Researcher: The target is the antirepressor protein: MAPDQQQVLLIEGYNALAAKVKRLEEEYPIMPRQNQQLNRFRLFRIIDVLGGKDSNAYKNKHVRAKVQRAFAKDYKEFFEVDIYANTPRGSYKKALGFISDWLPSFEVGAEIRELNKKEI

The starting minibinder is: MSEEMREIAEFILDFLEDEVDEGEDADYDDAENYARMFREISRESGPDPELWRRFERIWRRVQ

Computed backbone of the complex, before any changes:
Amino acid sequence: MAPDQQQVLLIEGYNALAAKVKRLEEEYPIMPRQNQQLNRFRLFRIIDVLGGKDSNAYKNKHVRAKVQRAFAKDYKEFFEVDIYANTPRGSYKKALGFISDWLPSFEVGAEIRELNKKEI
Amino acid sequence: MSEEMREIAEFILDFLEDEVDEGEDADYDDAENYARMFREISRESGPDPELWRRFERIWRRVQ
């Protein structure tokens, strides 16, 4: 093999390895601190969706649990994970956006509105 | 523990209890995640005996 062909193969090998390392890093679970941040964000998003800590929907244990399960199902399906801590590291910003924009189904949303209905 | 952190800890325990109450349908990984959150906030903010008693009462049902 000629020396210049050897050099090209080494560069190509380095680039392939570097690409593989980058991909593996993005597929690793989020760091513990990132998981803490997402956990807090999720907690407050679910409370907000229910109408806040003083809302009738939050105080209704069955509706509160239903919303929590709906979030878990949607999140875990979207990110293809079995547990929140396994969220891909490369998806951290996408996870923040998902939490911020998440809404329950129309039917569950209507249930929340009925419980919180009224008047102010 | 500050009043703000106590409120957050109470939210965590509410959601932990919700998950534990699902019984056979419970997502144990989610329950453990809430338990970890509660332990972390208690370490950071100083333990509250009343909240710890509530936590132990809930968590005992998992074990």

Modeller: All structures and binding effects here are inferred by computation, not observed.

Researcher: Take F15I with E22L. Binder Phe15 rests against the target's Leu43, Ile46, Ile47, Tyr58, Arg64 and Gln68, while Glu22 forms a salt bridge with target Arg69.

Modeller: Predicted binding is far weaker than for the starting design, which stays the reference until a mutant beats it. Ile15 retains only target Arg64 and Gln68, and Leu22 touches Arg69 without pairing charges. Lost hydrophobic packing, the lost bridge or both could be responsible.

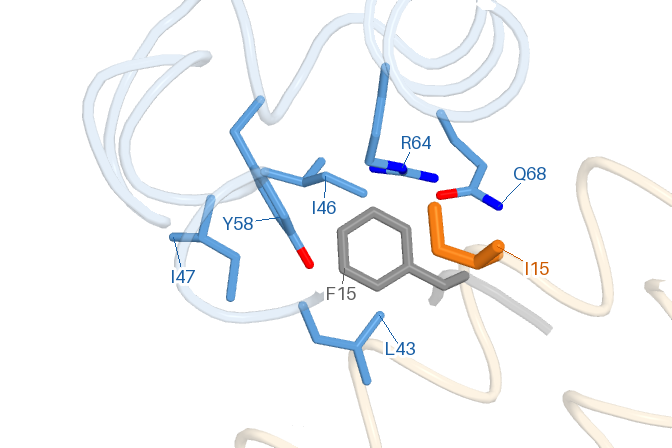
F15I among target Leu43, Ile46, Ile47, Tyr58, Arg64 and Gln68, with the old side chain gray, the new one orange and target residues blue. Each close-up shows one of several predicted models, with close polar atoms joined by dashes; the text counts only contacts that most of the models share.

Researcher: What about F15L at that same patch, plus E40H? Binder Glu40 hydrogen-bonds to target Gln36.

Modeller: This mutant is far inferior by the score. Leu15 lets go of target Ile46, Ile47 and Tyr58, and His40 only grazes Gln36. Leucine may lack reach, though the missing hydrogen bond could also matter.

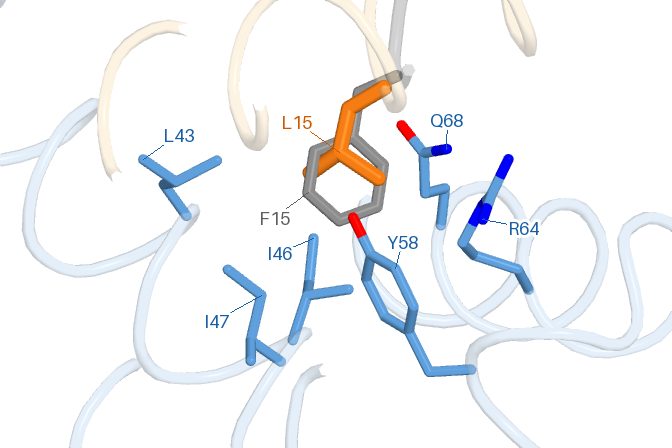
F15L beside target Leu43, Ile46, Ile47 and Tyr58.

Researcher: And F15M with Y34F? The binder's Tyr34 hydrogen-bonds to target Gln68.

Modeller: The pair is predicted to diminish binding. Met15 reaches target Leu43, Ile46, Arg64 and Gln68, but Phe34 has no hydroxyl to bond with, and binder Asp30 loses its bridge to target Lys76. Those polar losses may contribute.

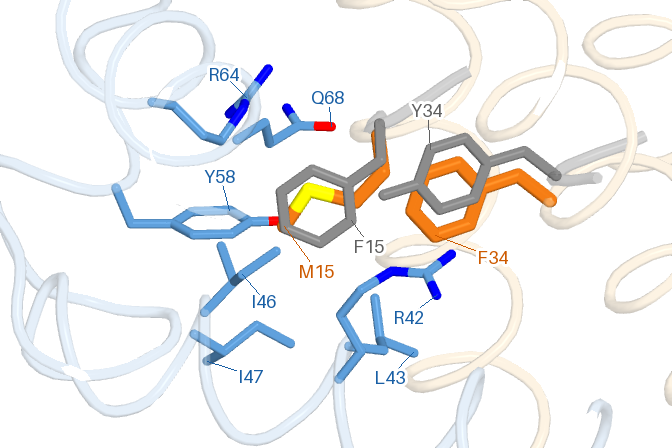
F15M and Y34F with target Arg42, Leu43, Ile46, Arg64 and Gln68.

Researcher: Next come F11S and D25W. Binder Phe11 lies against target Leu43, Ile47, Lys53 and Tyr58; Asp25, in a binder loop, has no lasting partner.

Modeller: Predicted binding is about the same. Ser11 hydrogen-bonds to target Lys53, while Trp25 finds no steady contact. Salt bridges to target Lys53 and Arg69 pass from binder Glu7 and Glu22 to Glu10 and Glu19, so an adaptable polar network may offset the lost ring.

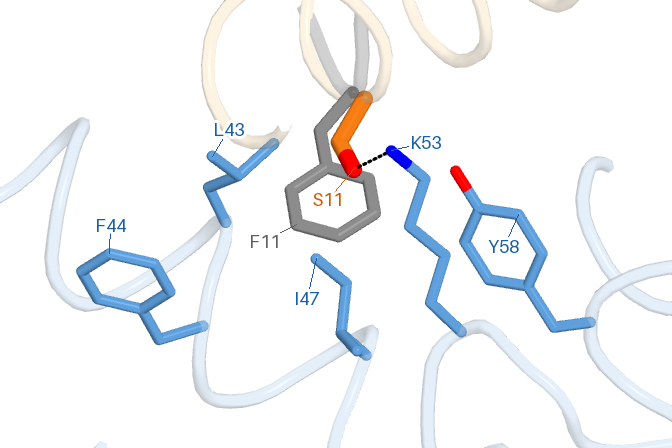
F11S near target Leu43, Ile47, Lys53 and Tyr58.

Researcher: How do E7V and E22A fare? In the reference, those glutamates pair with target Lys53 and Arg69.

Modeller: The mutant is roughly level by the score. Val7 and Ala22 merely brush their old partners, and binder Asp30 switches from target Lys76 to Arg42. Neither glutamate's bridge seems essential.

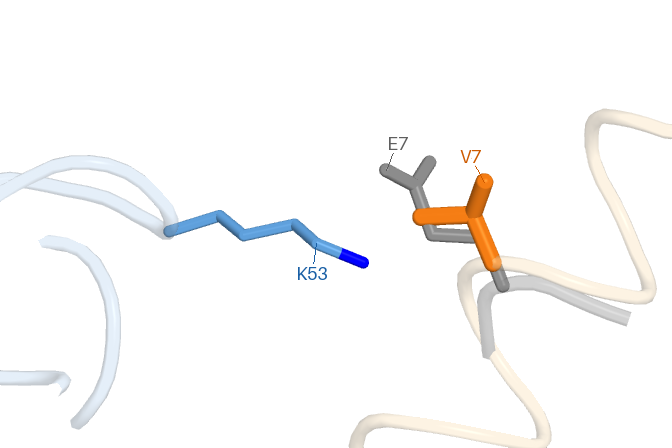
E7V next to target Lys53.

Researcher: Suppose F11D replaces the ring lying on target Leu43 and Ile47, and N33D changes the asparagine bonded to target Asn39.

Modeller: Predicted binding hardly moves. Asp11 still touches both hydrophobic residues, bridges to target Lys53 and hydrogen-bonds to Tyr58. Asp33 pairs with target Arg42. The new charge pairs plausibly compensate for what is removed.

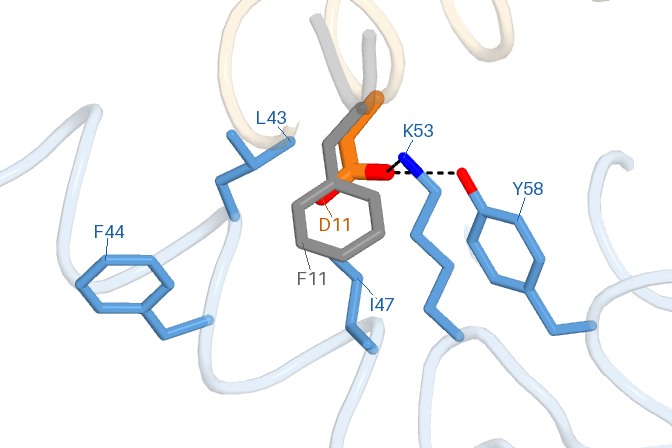
F11D with target Leu43, Ile47, Lys53 and Tyr58.

Researcher: Consider F15Y, at the patch around target Ile46, with D18G. Binder Asp18 bridges to target Lys61 and Arg64 and sits against Ala65.

Modeller: These mutations are predicted to diminish binding greatly. Tyr15 keeps much of the packing and adds hydrogen bonds to the target's backbone, but Gly18 forfeits the bridges, and binder Tyr34 releases target Gln68. Glycine may also loosen the first helix, though the two mutations' effects cannot be separated.

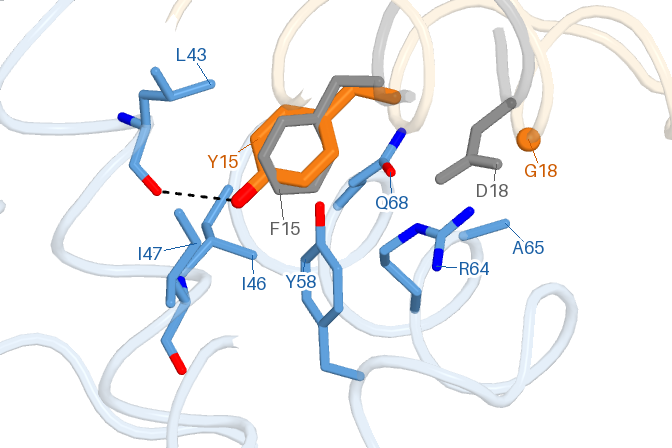
F15Y and D18G among target Leu43, Ile47, Arg64, Ala65 and Gln68.

Researcher: What happens with I12F and D18Y? Binder Ile12 scarcely meets target Leu43, while Asp18 holds those bridges to Lys61 and Arg64.

Modeller: Predicted binding is much weaker. The binder cannot be placed reliably, so there are no new contacts to interpret. Crowding by two large rings and loss of the acid are only possibilities.

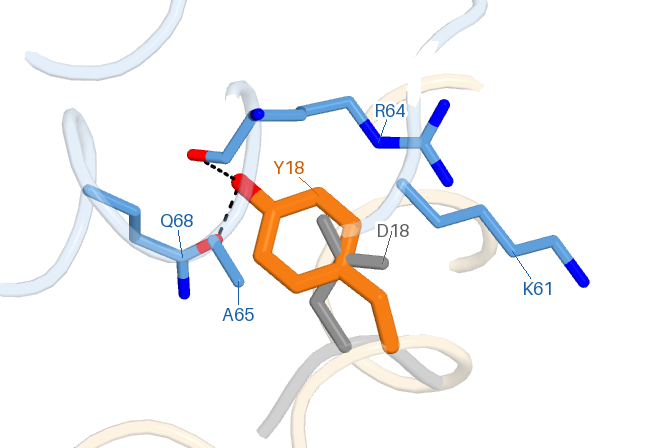
D18Y with target Lys61, Arg64, Ala65 and Gln68.

Researcher: Now pair F15M with R36E. Phe15 covers the target's hydrophobic patch, and Arg36, on the binder's second helix, makes no consistent target contact.

Modeller: This mutant is superior by the score and becomes the reference. Met15 lies against target Leu43, Ile46, Arg64 and Gln68, and Glu36 has no steady partner, so contacts don't explain the gain. Extra negative charge may suit a site rich in lysine and arginine. Since F15M lost ground alongside Y34F, methionine alone cannot take the credit.

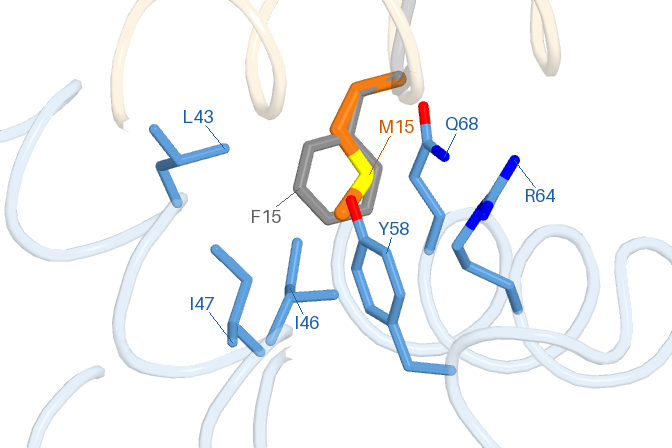
F15M against target Leu43, Ile46, Arg64 and Gln68.

Researcher: From there, what do D30V and P47R do? Binder Asp30 pairs with target Lys76, and Pro47, in a binder loop, has no regular contact.

Modeller: Together they are predicted to boost binding, and both join the reference. Val30 nestles against target Gln68 and Tyr84, while binder Asp29 takes over target Lys76 and bonds to the backbone of Tyr84. Gaining packing while keeping that lysine paired probably helps. Binder Arg47 remains unengaged, but could act indirectly.

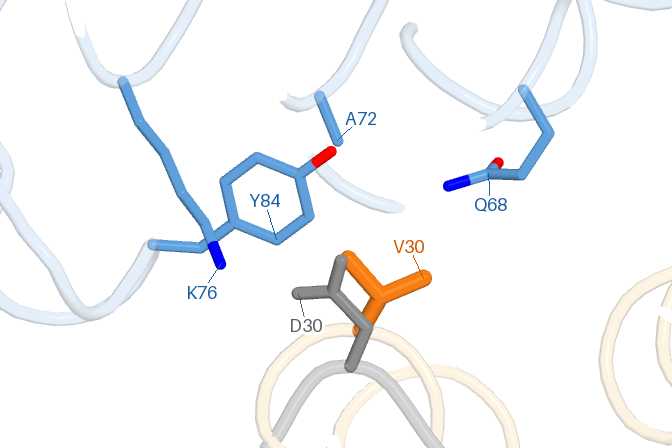
D30V amid target Gln68, Ala72, Lys76 and Tyr84.

Researcher: How about F11H with D25E? Phe11 now touches target Leu43, Phe44, Ile47, Lys53 and Tyr58, and Asp25 has a backbone hydrogen bond with target Arg69.

Modeller: Predicted binding is essentially unchanged, so the reference stands. His11 keeps most of that packing and hydrogen-bonds to target Tyr58, while Glu25 loses hold of Arg69. The gains and losses may cancel.

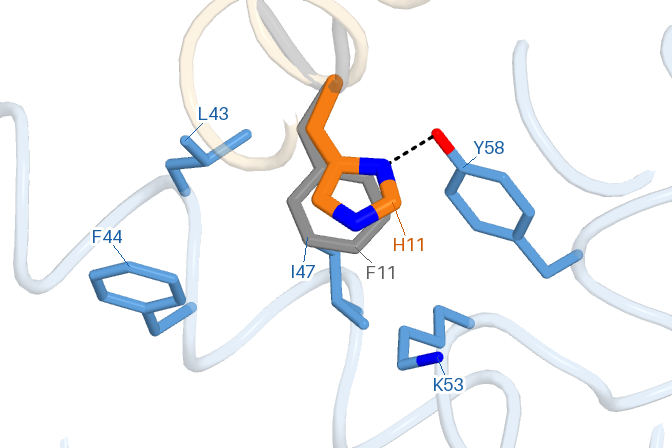
F11H beside target Leu43, Phe44, Ile47, Lys53 and Tyr58.

Researcher: And D14F with M37Q? Binder Asp14 hydrogen-bonds to target Tyr58, and Met37 lies across target Asn39, Arg40 and Leu43.

Modeller: Here predicted binding is weaker. Phe14 leans on target Arg64 instead of Tyr58, and Gln37 keeps only target Asn39. A likely reading is that the ring cannot replace the hydrogen bond, or that a polar amide suits leucine less well than methionine does.

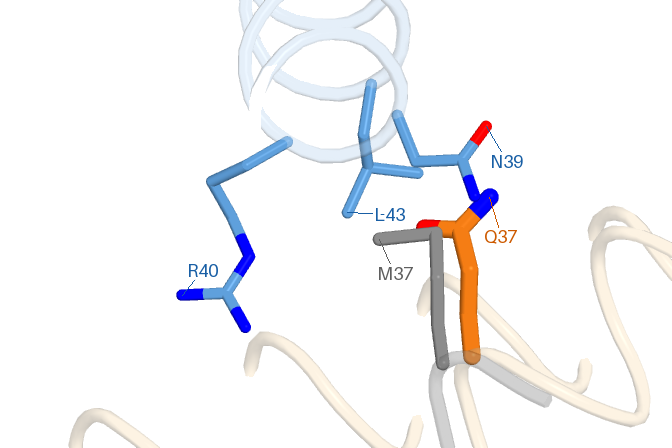
M37Q near target Asn39, Arg40 and Leu43.

Researcher: Take I8F and E17L. Binder Ile8 contacts target Phe44, and Glu17 just skims target Lys61.

Modeller: By the score, it is about a tie. Phe8 spreads over target Arg40, Leu43 and Phe44, while Leu17 stays peripheral. Broader contact here apparently adds little.

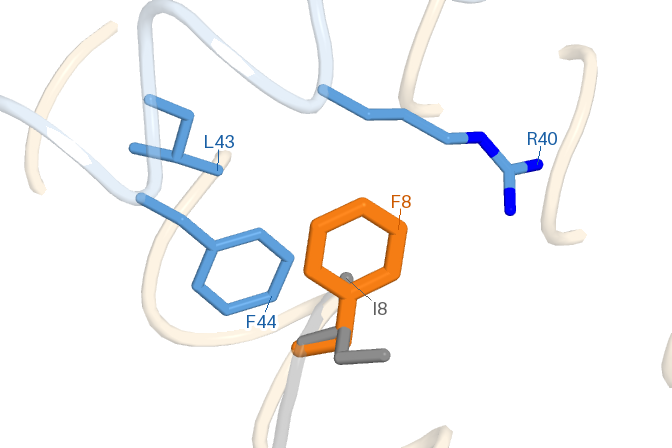
I8F with target Arg40, Leu43 and Phe44.

Researcher: What of D29S with V30A? Asp29 engages target Lys76, Ile83 and the Tyr84 backbone; Val30 touches target Gln68 and Tyr84.

Modeller: That combination is inferior by the score. Ser29 keeps target Ile83 but offers Lys76 only a hydrogen bond, and Ala30 falls out of steady contact. This corner seems to need the charge, the nonpolar bulk or both.

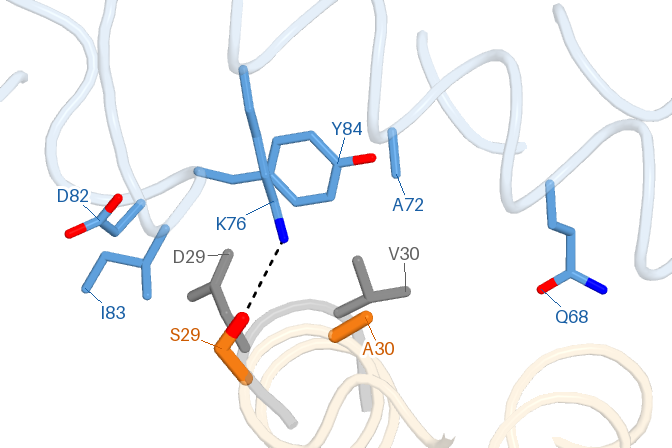
D29S and V30A among target Gln68, Lys76, Ile83 and Tyr84.

Researcher: And E19D with D25E? Binder Glu19 lightly brushes target Gln68 and Arg69, and Asp25 has its backbone bond with that arginine.

Modeller: No real change in binding is predicted. Asp19 hardly reaches target Gln68, while Glu25 keeps the backbone bond and adds a salt bridge to Arg69. Such a bridge may gain little if water competes for both charges.

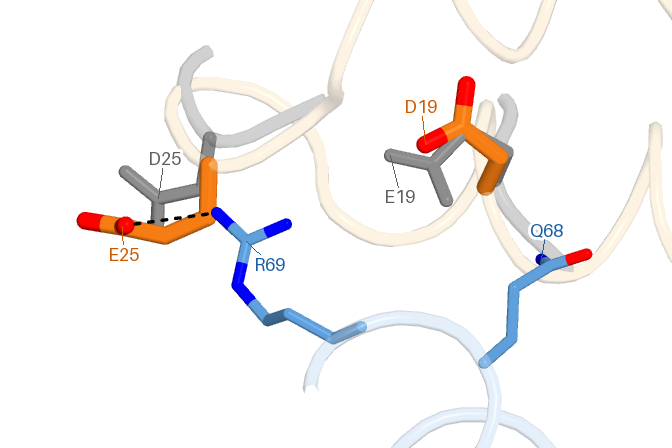
E19D and D25E next to target Gln68 and Arg69.

Researcher: How do E7L and V30K fare? Glu7 pairs with target Lys53, and Val30 rests on target Gln68 and Tyr84.

Modeller: They are predicted to diminish binding sharply, and the binder shifts position. Leu7 meets target Ile47 and Lys53, while Lys30 only grazes target Arg69. Because an earlier mutant tolerated losing Glu7, suspicion falls on Lys30, which gives up valine's packing and brings positive charge to a basic surface.

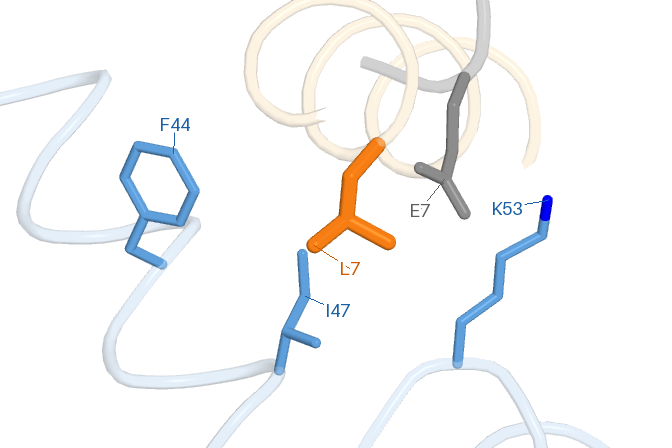
E7L beside target Phe44, Ile47 and Lys53.

Researcher: Which design is best overall?

Modeller: The reference carrying F15M, R36E, D30V and P47R. Its predicted binding is far stronger than the starting design's, and its interface is modelled with confidence. Its sequence is: MSEEMREIAEFILDMLEDEVDEGEDADYDVAENYAEMFREISRESGRDPELWRRFERIWRRVQ

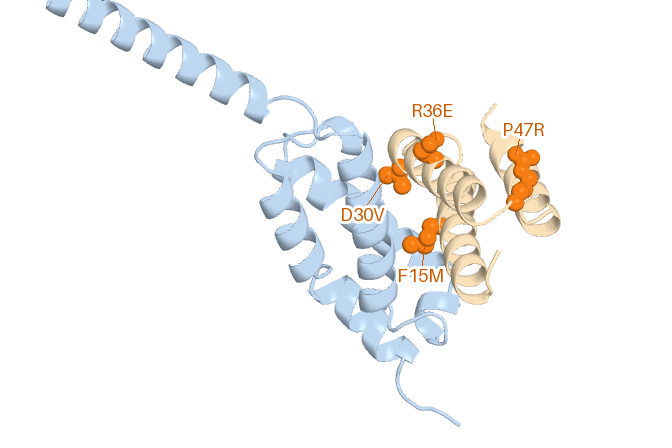
The whole final complex, with the target pale blue, the binder pale orange and side chains that differ from the start as orange spheres.

Researcher: What does this target want from a binder?

Modeller: The predictions favor an acidic binder with well-placed nonpolar side chains, although paired mutations make each assignment an inference. On the first helix, they favor methionine or phenylalanine at 15, reaching target Ile46 and Arg64; aspartate at 18 for target Lys61 and Arg64; and a hydrogen-bonding partner at 14 for target Tyr58.

On the second helix, they favor an acid at 29 for target Lys76, valine at 30 against target Gln68 and Tyr84, tyrosine at 34 bonding to that glutamine, and methionine at 37 over target Leu43. Glutamate at 40 retains a bond to target Gln36, and an acid at binder position 36 may help through overall charge.

Binder positions 7, 8, 11, 22 and 25 accept some substitutions without a predicted gain, even though Phe11 looks central. The predictions argue against isoleucine, leucine or tyrosine at 15, removing the acid at 18 or 29, and alanine or lysine at 30.